Q: How does an antibody grip a site that mixes greasy side chains, exposed backbone and positive charge? The target is a DUF2853 family protein, and the binder is an Fv.

Target: MSVNYADDIKRYQPNVDDKVVAAIVKHLGIALRSADASLVSCSSKDELATVRESWLKKKLGLTDDDAKLDKVIADVCTTMKAETRKSRVTFYYLIAEKTGKLASLAGA

Starting design: VH: QITLKESGPTLVKPTQTLTLTCTVSGFSLTESEVHWIRQPPGKALEWLGVIDWNDDKAYNAAFMSRLTITKDNSKNQVVLTMNNMDPVDTATYYCARVLDVFGPNDYWGQGTLVTVSS VL: DIQMTQSPSSLSASVGDRVTITCKASQDVDDVLAWYQQKPGKAPKLLIYDASSRFTGVPDRFSGSGYGTDFTFTISSLQPEDIATYFCQQYDLLPDTFGQGTKLEIK

Predicted structure:
């Protein structure tokens, strides 16, 4: 395994659950093998809508309205604002943490 | 036993569309990536594209305008479609499995030679 | 795209010799590199993955090493059945890219 996603997450959360990281890597699949697709642009409305629909709604099973889910995404964008190159794995991990979904991902 | 086998035409005319089918056995397309890779005679292997367990796809930019990969999980088939074939596209075409997300191509089909000529 | 450059392009060696082939990536690929054996008219066979891990059933005489951009593949004692073309592949970033191959012959 050539990339240590947990190290990037540790800048925000020192107690990284490796089972959650593995679940996110499985979910993201081939996107992680693209330099551009492995990063998140918080200025791209289309990209953030994809995160809302695919990650928050479909995978995490959140049923809140779009405005509330978009607020979660915006909060993570703010948390990561110091990073110009935002790791998609870290972004997805922080969303799962903020929405209380880490345990369900780890228990898969 | 894990197997992959490419099938389809071995001769196409320039401008025609190539359709190749990769039939797999011994593993599930809902748990694996399948890649398409070709080898022109006497030359290096060229990666064409991939389809994963989520039906997500990626294509080599050099071919993406004329390349489509689809699959049918229930038939254990992955299909490559390549439009507007040209004699330079003459090659042996392989489908291959990926061991995991960051894995190598651990199992390959036997390959099928596709010749593009009038 | 990440270019993979192999050296040498061809090589003659005797049975029992130690054979070394190198592969250089145009940018850092960590250890995300594989080595394949391909015999004429056959599909490639995976030998080494993640730079140094031997695939199932691959004899101990085959090994790999390296990290970053410079990688080495070694056959410790060449056997007659090892006549083939060998090539590397990076699978760190898409598109996957392959070295041009090293044709190995027994003299």
């Amino acid at each position: 395994m050539s990339v240590n996603y947990a190290d990037d997450i540790k800048r925000y959360q020192p107690n990284v659950d490796d089972k959650v990281v593995a679940a996110i890597v499985k979910h993201l699949g081939i996107a992680l093998r693209s330099a551009d697709a492995s990063l998140v642009s918080c200025s791209s409305k289309d990209e953030l809508a994809t995160v809302r629909e695919s990650w928050l709604k479909k995978k995490l099973g959140l049923t809140d309205d779009d405005a509330k889910l978009d607020k979660v995404i915006a909060d993570v964008c703010t948390t990561m604002k110091a990073e110009t190159r935002k790791s998609r794995v870290t972004f997805y991990y922080l969303i799962a943490e903020k929405t209380g979904k880490l345990a369900s991902l780890a228990g898969a | 036993q894990i197997t992959l086998k490419e099938s389809g035409p071995t001769l196409v005319k320039p401008t025609q569309t190539l359709t190749l089918t990769c039939t797999v056995s011994g593993f599930s397309l809902t748990e694996s990536e399948v890649h398409w890779i070709r080898q022109p005679p006497g030359k290096a292997l060229e990666w064409l594209g991939v389809i994963d367990w989520n039906d997500d796809k990626a294509y080599n930019a050099a071919f993406m305008s004329r390349l489509t990969i689809t699959k049918d999980n229930s038939k254990n088939q992955v299909v490559l479609t390549m439009n507007n074939m040209d004699p330079v596209d003459t090659a042996t075409y392989y489908c291959a499995r990926v061991l995991d997300v960051f894995g190598p191509n651990d199992y390959w089909g036997q390959g099928t030679l596709v010749t593009v000529s009038s | 795209d990440i270019q993979m450059t192999q050296s040498p392009s061809s090589l003659s060696a005797s049975v029992g010799d130690r054979v070394t082939i190198t592969c250089k990536a145009s940018q850092d690929v960590d250890d995300v590199l594989a080595w394949y054996q391909q015999k004429p008219g056959k599909a490639p066979k995976l030998l080494i993955y993640d730079a140094s891990s031997r695939f199932t059933g691959v004899p101990d005489r085959f090994s790999g090493s390296g990290y970053g951009t410079d990688f080495t593949f070694t056959i410790s004692s060449l056997q007659p059945e090892d006549i083939a073309t060998y090539f590397c592949q990076q699978y760190d970033l898409l598109p996957d890219t392959f070295g041009q191959g090293t044709k190995l012959e027994i003299k």

A: It needs nonpolar contact and polar partners close together. Here CDR-H2 covers the target's helical stretch from K26 to I30, CDR-H3 meets Y5, V25 and L32, and CDR-L3 holds R33. All structures and outcomes here are computed, not measured. Binder residues carry H: or L: for the heavy or light chain, target residues have no prefix, and numbering is sequential along each chain.

Q: In CDR-H2, H:D52 rests against I30. How does binding shift with H:D52M?

A: Downward, by prediction. No reliable pose emerges, so the cost of replacing a short acid with a long nonpolar chain cannot be traced to particular contacts.

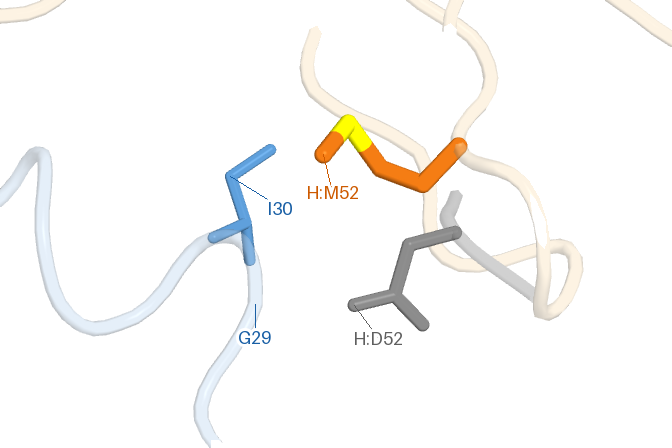
H:D52M near G29 and I30, with the old side chain gray, the new one orange and target residues blue. Dashes in these pictures mark polar contacts in a single prediction; a bond that most other predictions lack is treated as absent in the text.

Q: Suppose H:D52M comes with L:D31Q, at a CDR-L1 position that grazes S2. Is that mutant a weaker or stronger partner?

A: Weaker than the start, the prediction suggests. The pose is again uncertain, and the glutamine provides no rescue.

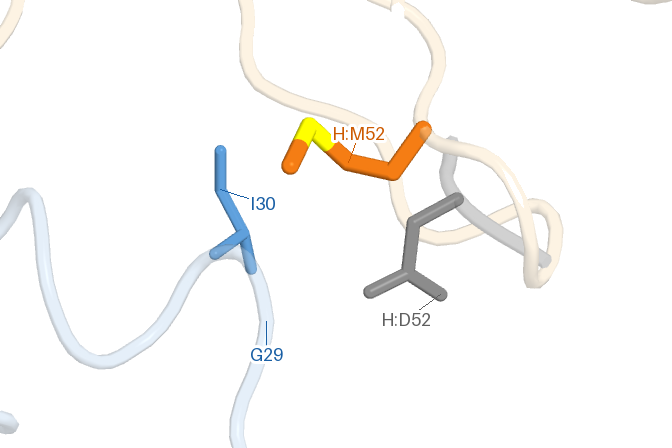
H:D52M in the double mutant, near G29 and I30.

Q: L:D30 in CDR-L1 brushes S2 and V3, while L:L94 in CDR-L3 lies against R33, bonded backbone to backbone. Is L:D30S with L:L94F an improvement?

A: No, predicted binding is about level. The phenylalanine keeps the R33 contacts and adds I30, while the serine brushes only S2.

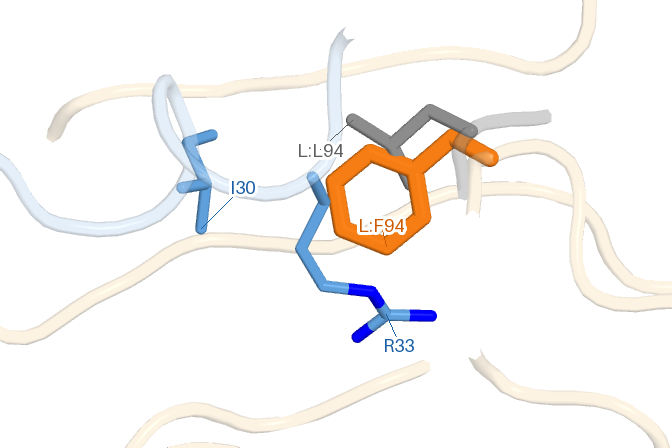
L:L94F with I30 and R33.

Q: H:V101 in CDR-H3 skims V25 and G29, and L:D96 in CDR-L3 forms a salt bridge with R33. Does H:V101I with L:D96E weaken the interaction?

A: No, the modelled interaction is essentially unaffected. Isoleucine settles against V25, G29 and L32, glutamate keeps the bridge, and H:F102 reaches M1. Extra contact need not bring a gain.

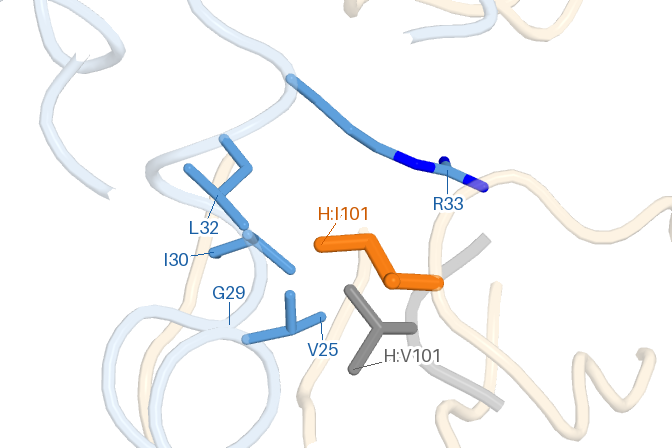
H:V101I with V25, G29 and L32.

Q: H:N54 in CDR-H2 hydrogen-bonds to the H27 backbone, and L:D50 in CDR-L2 just reaches M1. Does H:N54L with L:D50Y hold the target more firmly?

A: About as firmly, as computed. Leucine loses the bond and skims K26 through G29, while tyrosine finds no lasting contact. Either mutation could be masking the other's effect.

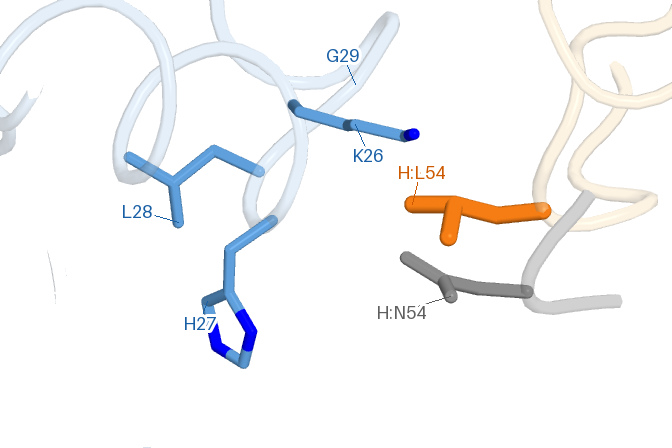
H:N54L beside K26, H27, L28 and G29.

Q: How does binding shift with L:D30S alone, replacing the aspartate that brushes S2 and V3?

A: Predicted binding rises, and this becomes the running best. The serine has no stable target contact, though H:F102 gains M1, so the cause is unclear. The comparison suggests that L:L94F cancels this benefit in the earlier pair.

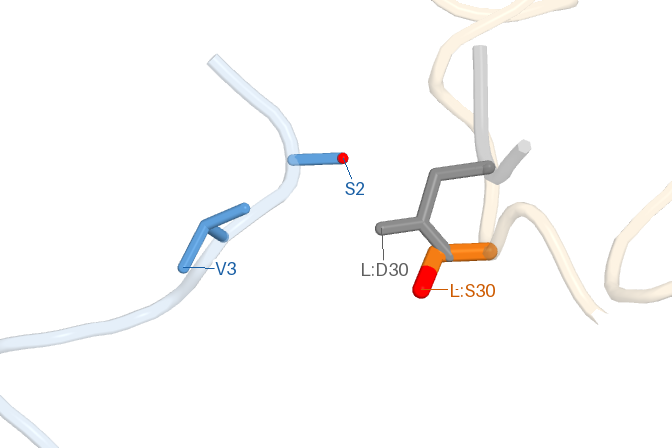
L:D30S near S2 and V3.

Q: With L:D30S carried forward, take H:V50A, where the CDR-H2 valine leans on I30, plus L:D96E at the R33 bridge. Weaker or stronger?

A: Weaker, as modelled. The bridge survives, but alanine hardly reaches I30, which loses H:D56 and gains H:A58 and L:L94. Poorer packing there is plausible, although H:V50A is not isolated.

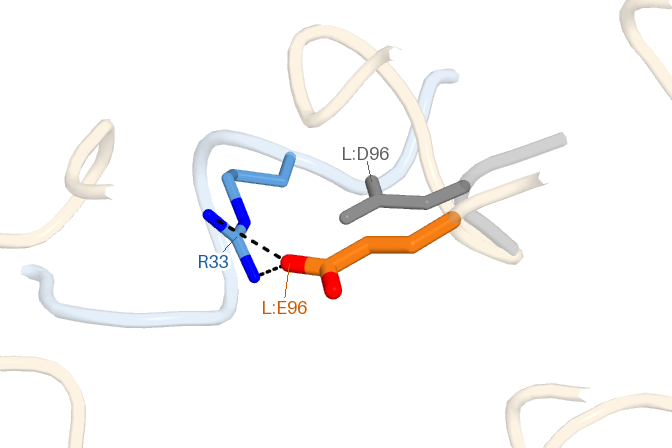
L:D96E with R33.

Q: In the running best, H:V101 sits against V25 and G29. Is H:V101Y an improvement?

A: No, a predicted regression. Tyrosine only grazes V25 and K26, and neighbouring H:F102 trades Y5 for V25. The ring is probably too bulky for the valine's place.

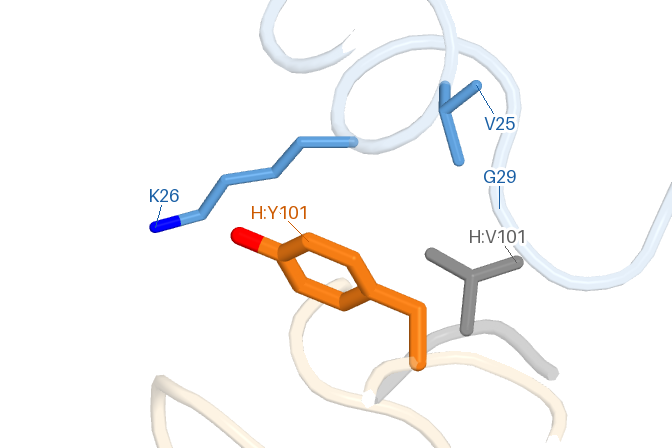
H:V101Y with V25, K26 and G29.

Q: Does H:N54S, at the hydrogen bond to the H27 backbone, weaken the interaction?

A: Yes, it is predicted to. Serine makes no lasting contact, and H:D52 loses a hydrogen bond to the I30 backbone. Serine may be too short to support this loop, whereas leucine, which also loses the H27 bond, at least reaches the target.

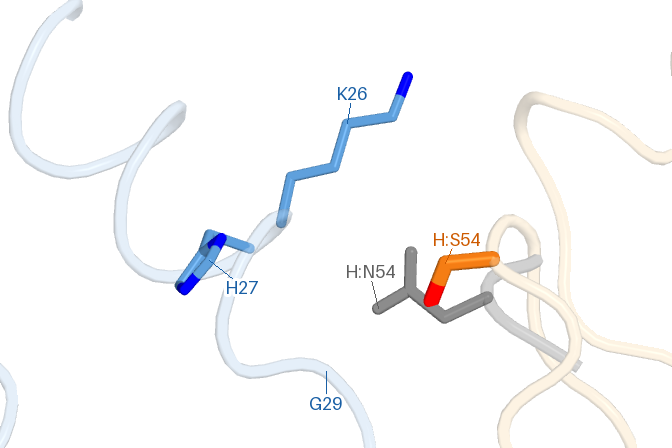
H:N54S near K26, H27 and G29.

Q: H:A58 in CDR-H2 grazes I30, and H:F102 in CDR-H3 covers M1, Y5, L32 and R33. Does H:A58G with H:F102L bind more firmly?

A: No, about as firmly in the prediction. Glycine still grazes I30, and leucine covers I30, L32 and R33. L:L93 gains S34 while H:V101 loses V25, so the changes may balance.

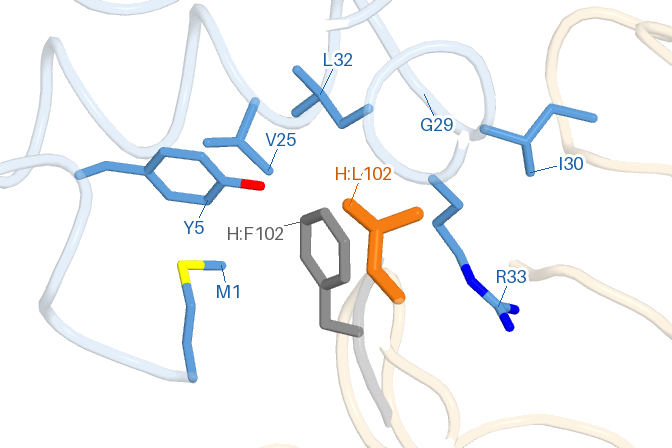
H:F102L with M1, Y5, I30, L32 and R33.

Q: Consider H:A58S, at that light I30 contact, with H:G103S, at a CDR-H3 glycine lacking any stable target contact. How does binding shift?

A: Upward, as computed, and both join the running best. Neither serine adds a direct contact, though H:E33 now meets I30 and H:F102 leaves M1. Altered loop shape is possible, but the contacts do not explain the gain or single out either mutation.

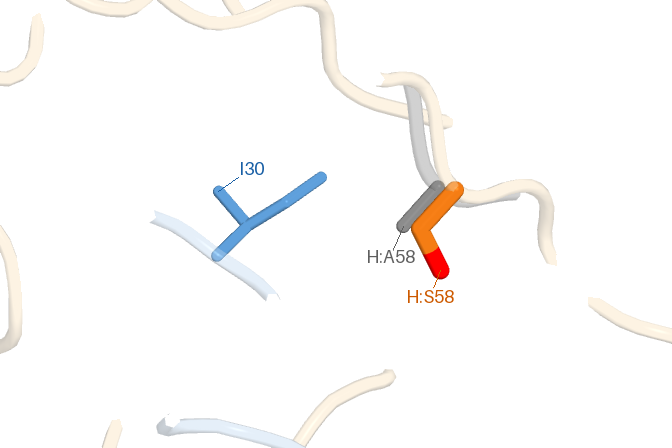
H:A58S beside I30.

Q: H:H35 in CDR-H1 lightly touches R33, and H:V101 now lies against V25, G29 and R33. Is H:H35R with H:V101N weaker or stronger?

A: Weaker, by prediction. Asparagine bonds to the V25 and G29 backbones and H:D100 gains a salt bridge with K26, but H:E33 leaves I30 and the new arginine sits near R33. Repulsion between those positive charges may outweigh the added bonds.

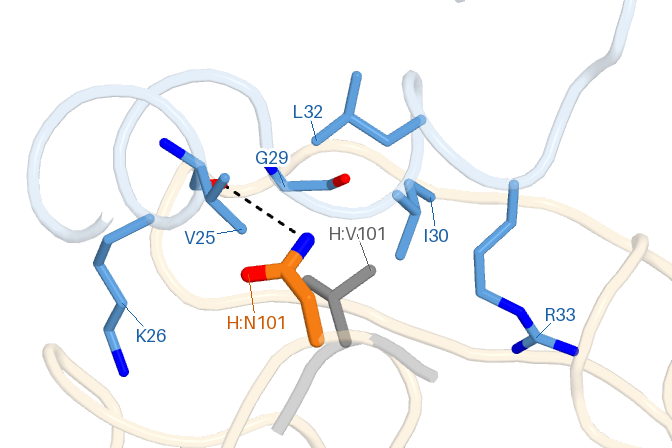
H:V101N with V25, K26, G29 and R33.

Q: H:D52 both touches I30 and bonds to its backbone. Is H:D52Y an improvement when paired with H:H35R beside R33?

A: No, a large predicted regression, with no dependable pose. Crowding at I30 and repulsion at R33 are both plausible, but cannot be separated.

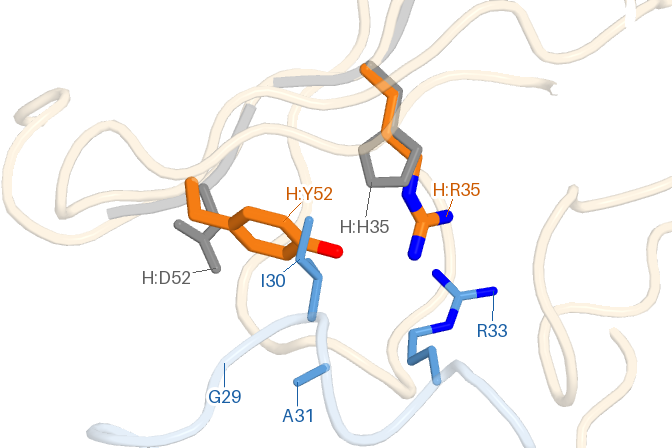
H:D52Y and H:H35R laid onto the earlier design's pose, near G29, I30, A31 and R33.

Q: H:N54 bonds to H27, and H:F102 covers Y5, L32 and R33. Does H:N54R with H:F102W weaken the interaction?

A: Yes, the modelled interaction weakens. Yet arginine bonds to the H27 and L28 backbones, tryptophan adds V25, and L:L93 gains R33. These contacts do not account for the loss, though added bulk or positive charge might.

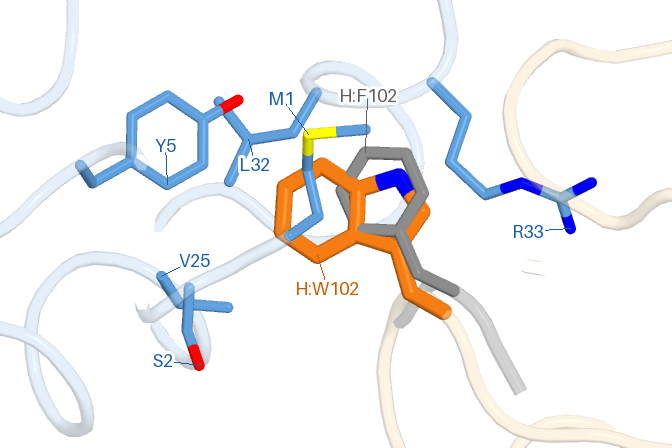
H:F102W with Y5, V25, L32 and R33.

Q: H:D100 in CDR-H3 has no lasting target contact, and L:D92 in CDR-L3 skims R33. Does H:D100E with L:D92L bind more firmly than the running best?

A: Yes, more firmly by prediction, and both are kept. Glutamate still lacks a stable contact, leucine skims V3 and R33, and H:E31 loses a backbone hydrogen bond to K26. Leucine may be cheaper to shield from water than aspartate, but neither mutation can take the credit alone.

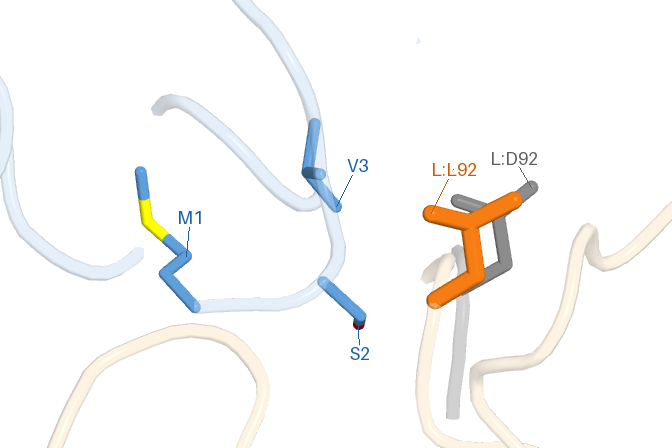
L:D92L near M1, S2 and V3.

Q: H:D52 still holds the I30 backbone, and L:D31 now hydrogen-bonds to S2. How does binding shift with H:D52L and L:D31N?

A: Sharply downward, as computed. Both hydrogen bonds disappear, though leucine still touches I30. H:W53 also loses its K26 bond and G29 contact, and H:E33 leaves I30. This suggests that H:D52 helps organise the loop, although L:D31N may share the blame.

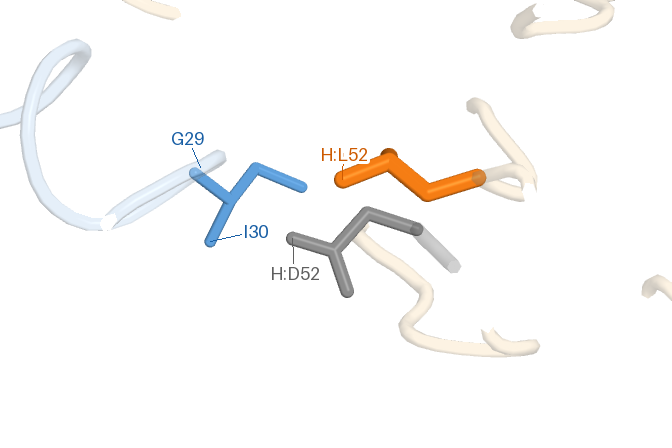
H:D52L with G29 and I30.

Q: L:Y91 in CDR-L3 bonds to R33 through its own backbone. Is the L:Y91L mutant weaker or stronger?

A: Apparently neither, in the prediction, so it is not kept. The bond persists, presumably because it does not need the ring.

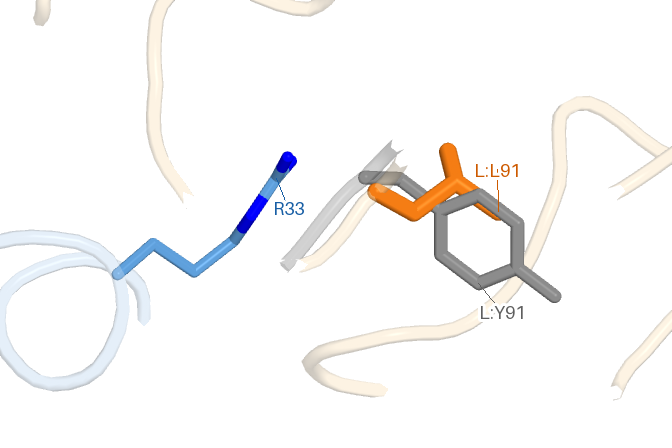
L:Y91L with R33.

Q: Which design is best overall?

A: The one carrying H:A58S, H:D100E, H:G103S, L:D30S and L:D92L. It is predicted to bind far better than the start, with a confidently modelled interface.

Final design: VH: QITLKESGPTLVKPTQTLTLTCTVSGFSLTESEVHWIRQPPGKALEWLGVIDWNDDKSYNAAFMSRLTITKDNSKNQVVLTMNNMDPVDTATYYCARVLEVFSPNDYWGQGTLVTVSS VL: DIQMTQSPSSLSASVGDRVTITCKASQDVSDVLAWYQQKPGKAPKLLIYDASSRFTGVPDRFSGSGYGTDFTFTISSLQPEDIATYFCQQYLLLPDTFGQGTKLEIK

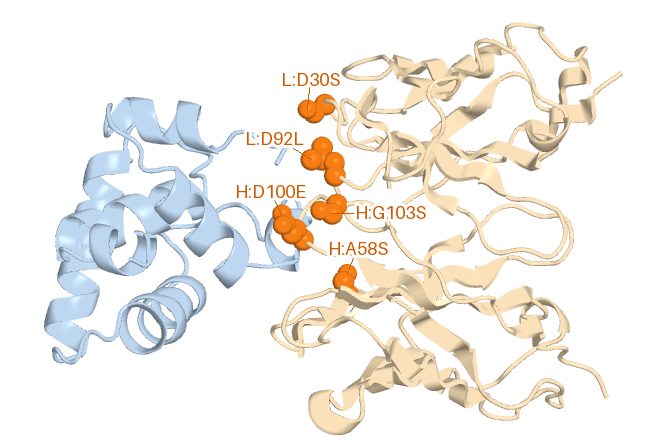
The final complex, with the target pale blue, the binder pale orange and side chains that differ from the start as orange spheres.

Q: What does this target want from a binder?

A: The predictions favor keeping the central contacts and adjusting their surroundings. In CDR-H2, H:D52, H:W53 and H:N54 hydrogen-bond to the backbone of I30, K26 and H27, respectively. The short acid at H:D52 looks especially important, since every mutant replacing it fares worse.

The patch around Y5, V25 and L32 suits moderately sized hydrophobic residues at H:V101 and H:F102, with isoleucine and leucine, respectively, tolerated in paired mutants. R33 is held by an acid at L:D96 and by the backbones of L:Y91 and L:L94, while L:D31 bonds to S2.

The predicted gains come where direct contact is slight or absent, from mutants that introduce serine or remove a light-chain aspartate, sometimes alongside another change. The predictions argue against tyrosine at H:V101 and serine at H:N54. Less certainly, because those mutations come in pairs, they also disfavor shrinking H:V50 and placing positive charge beside R33.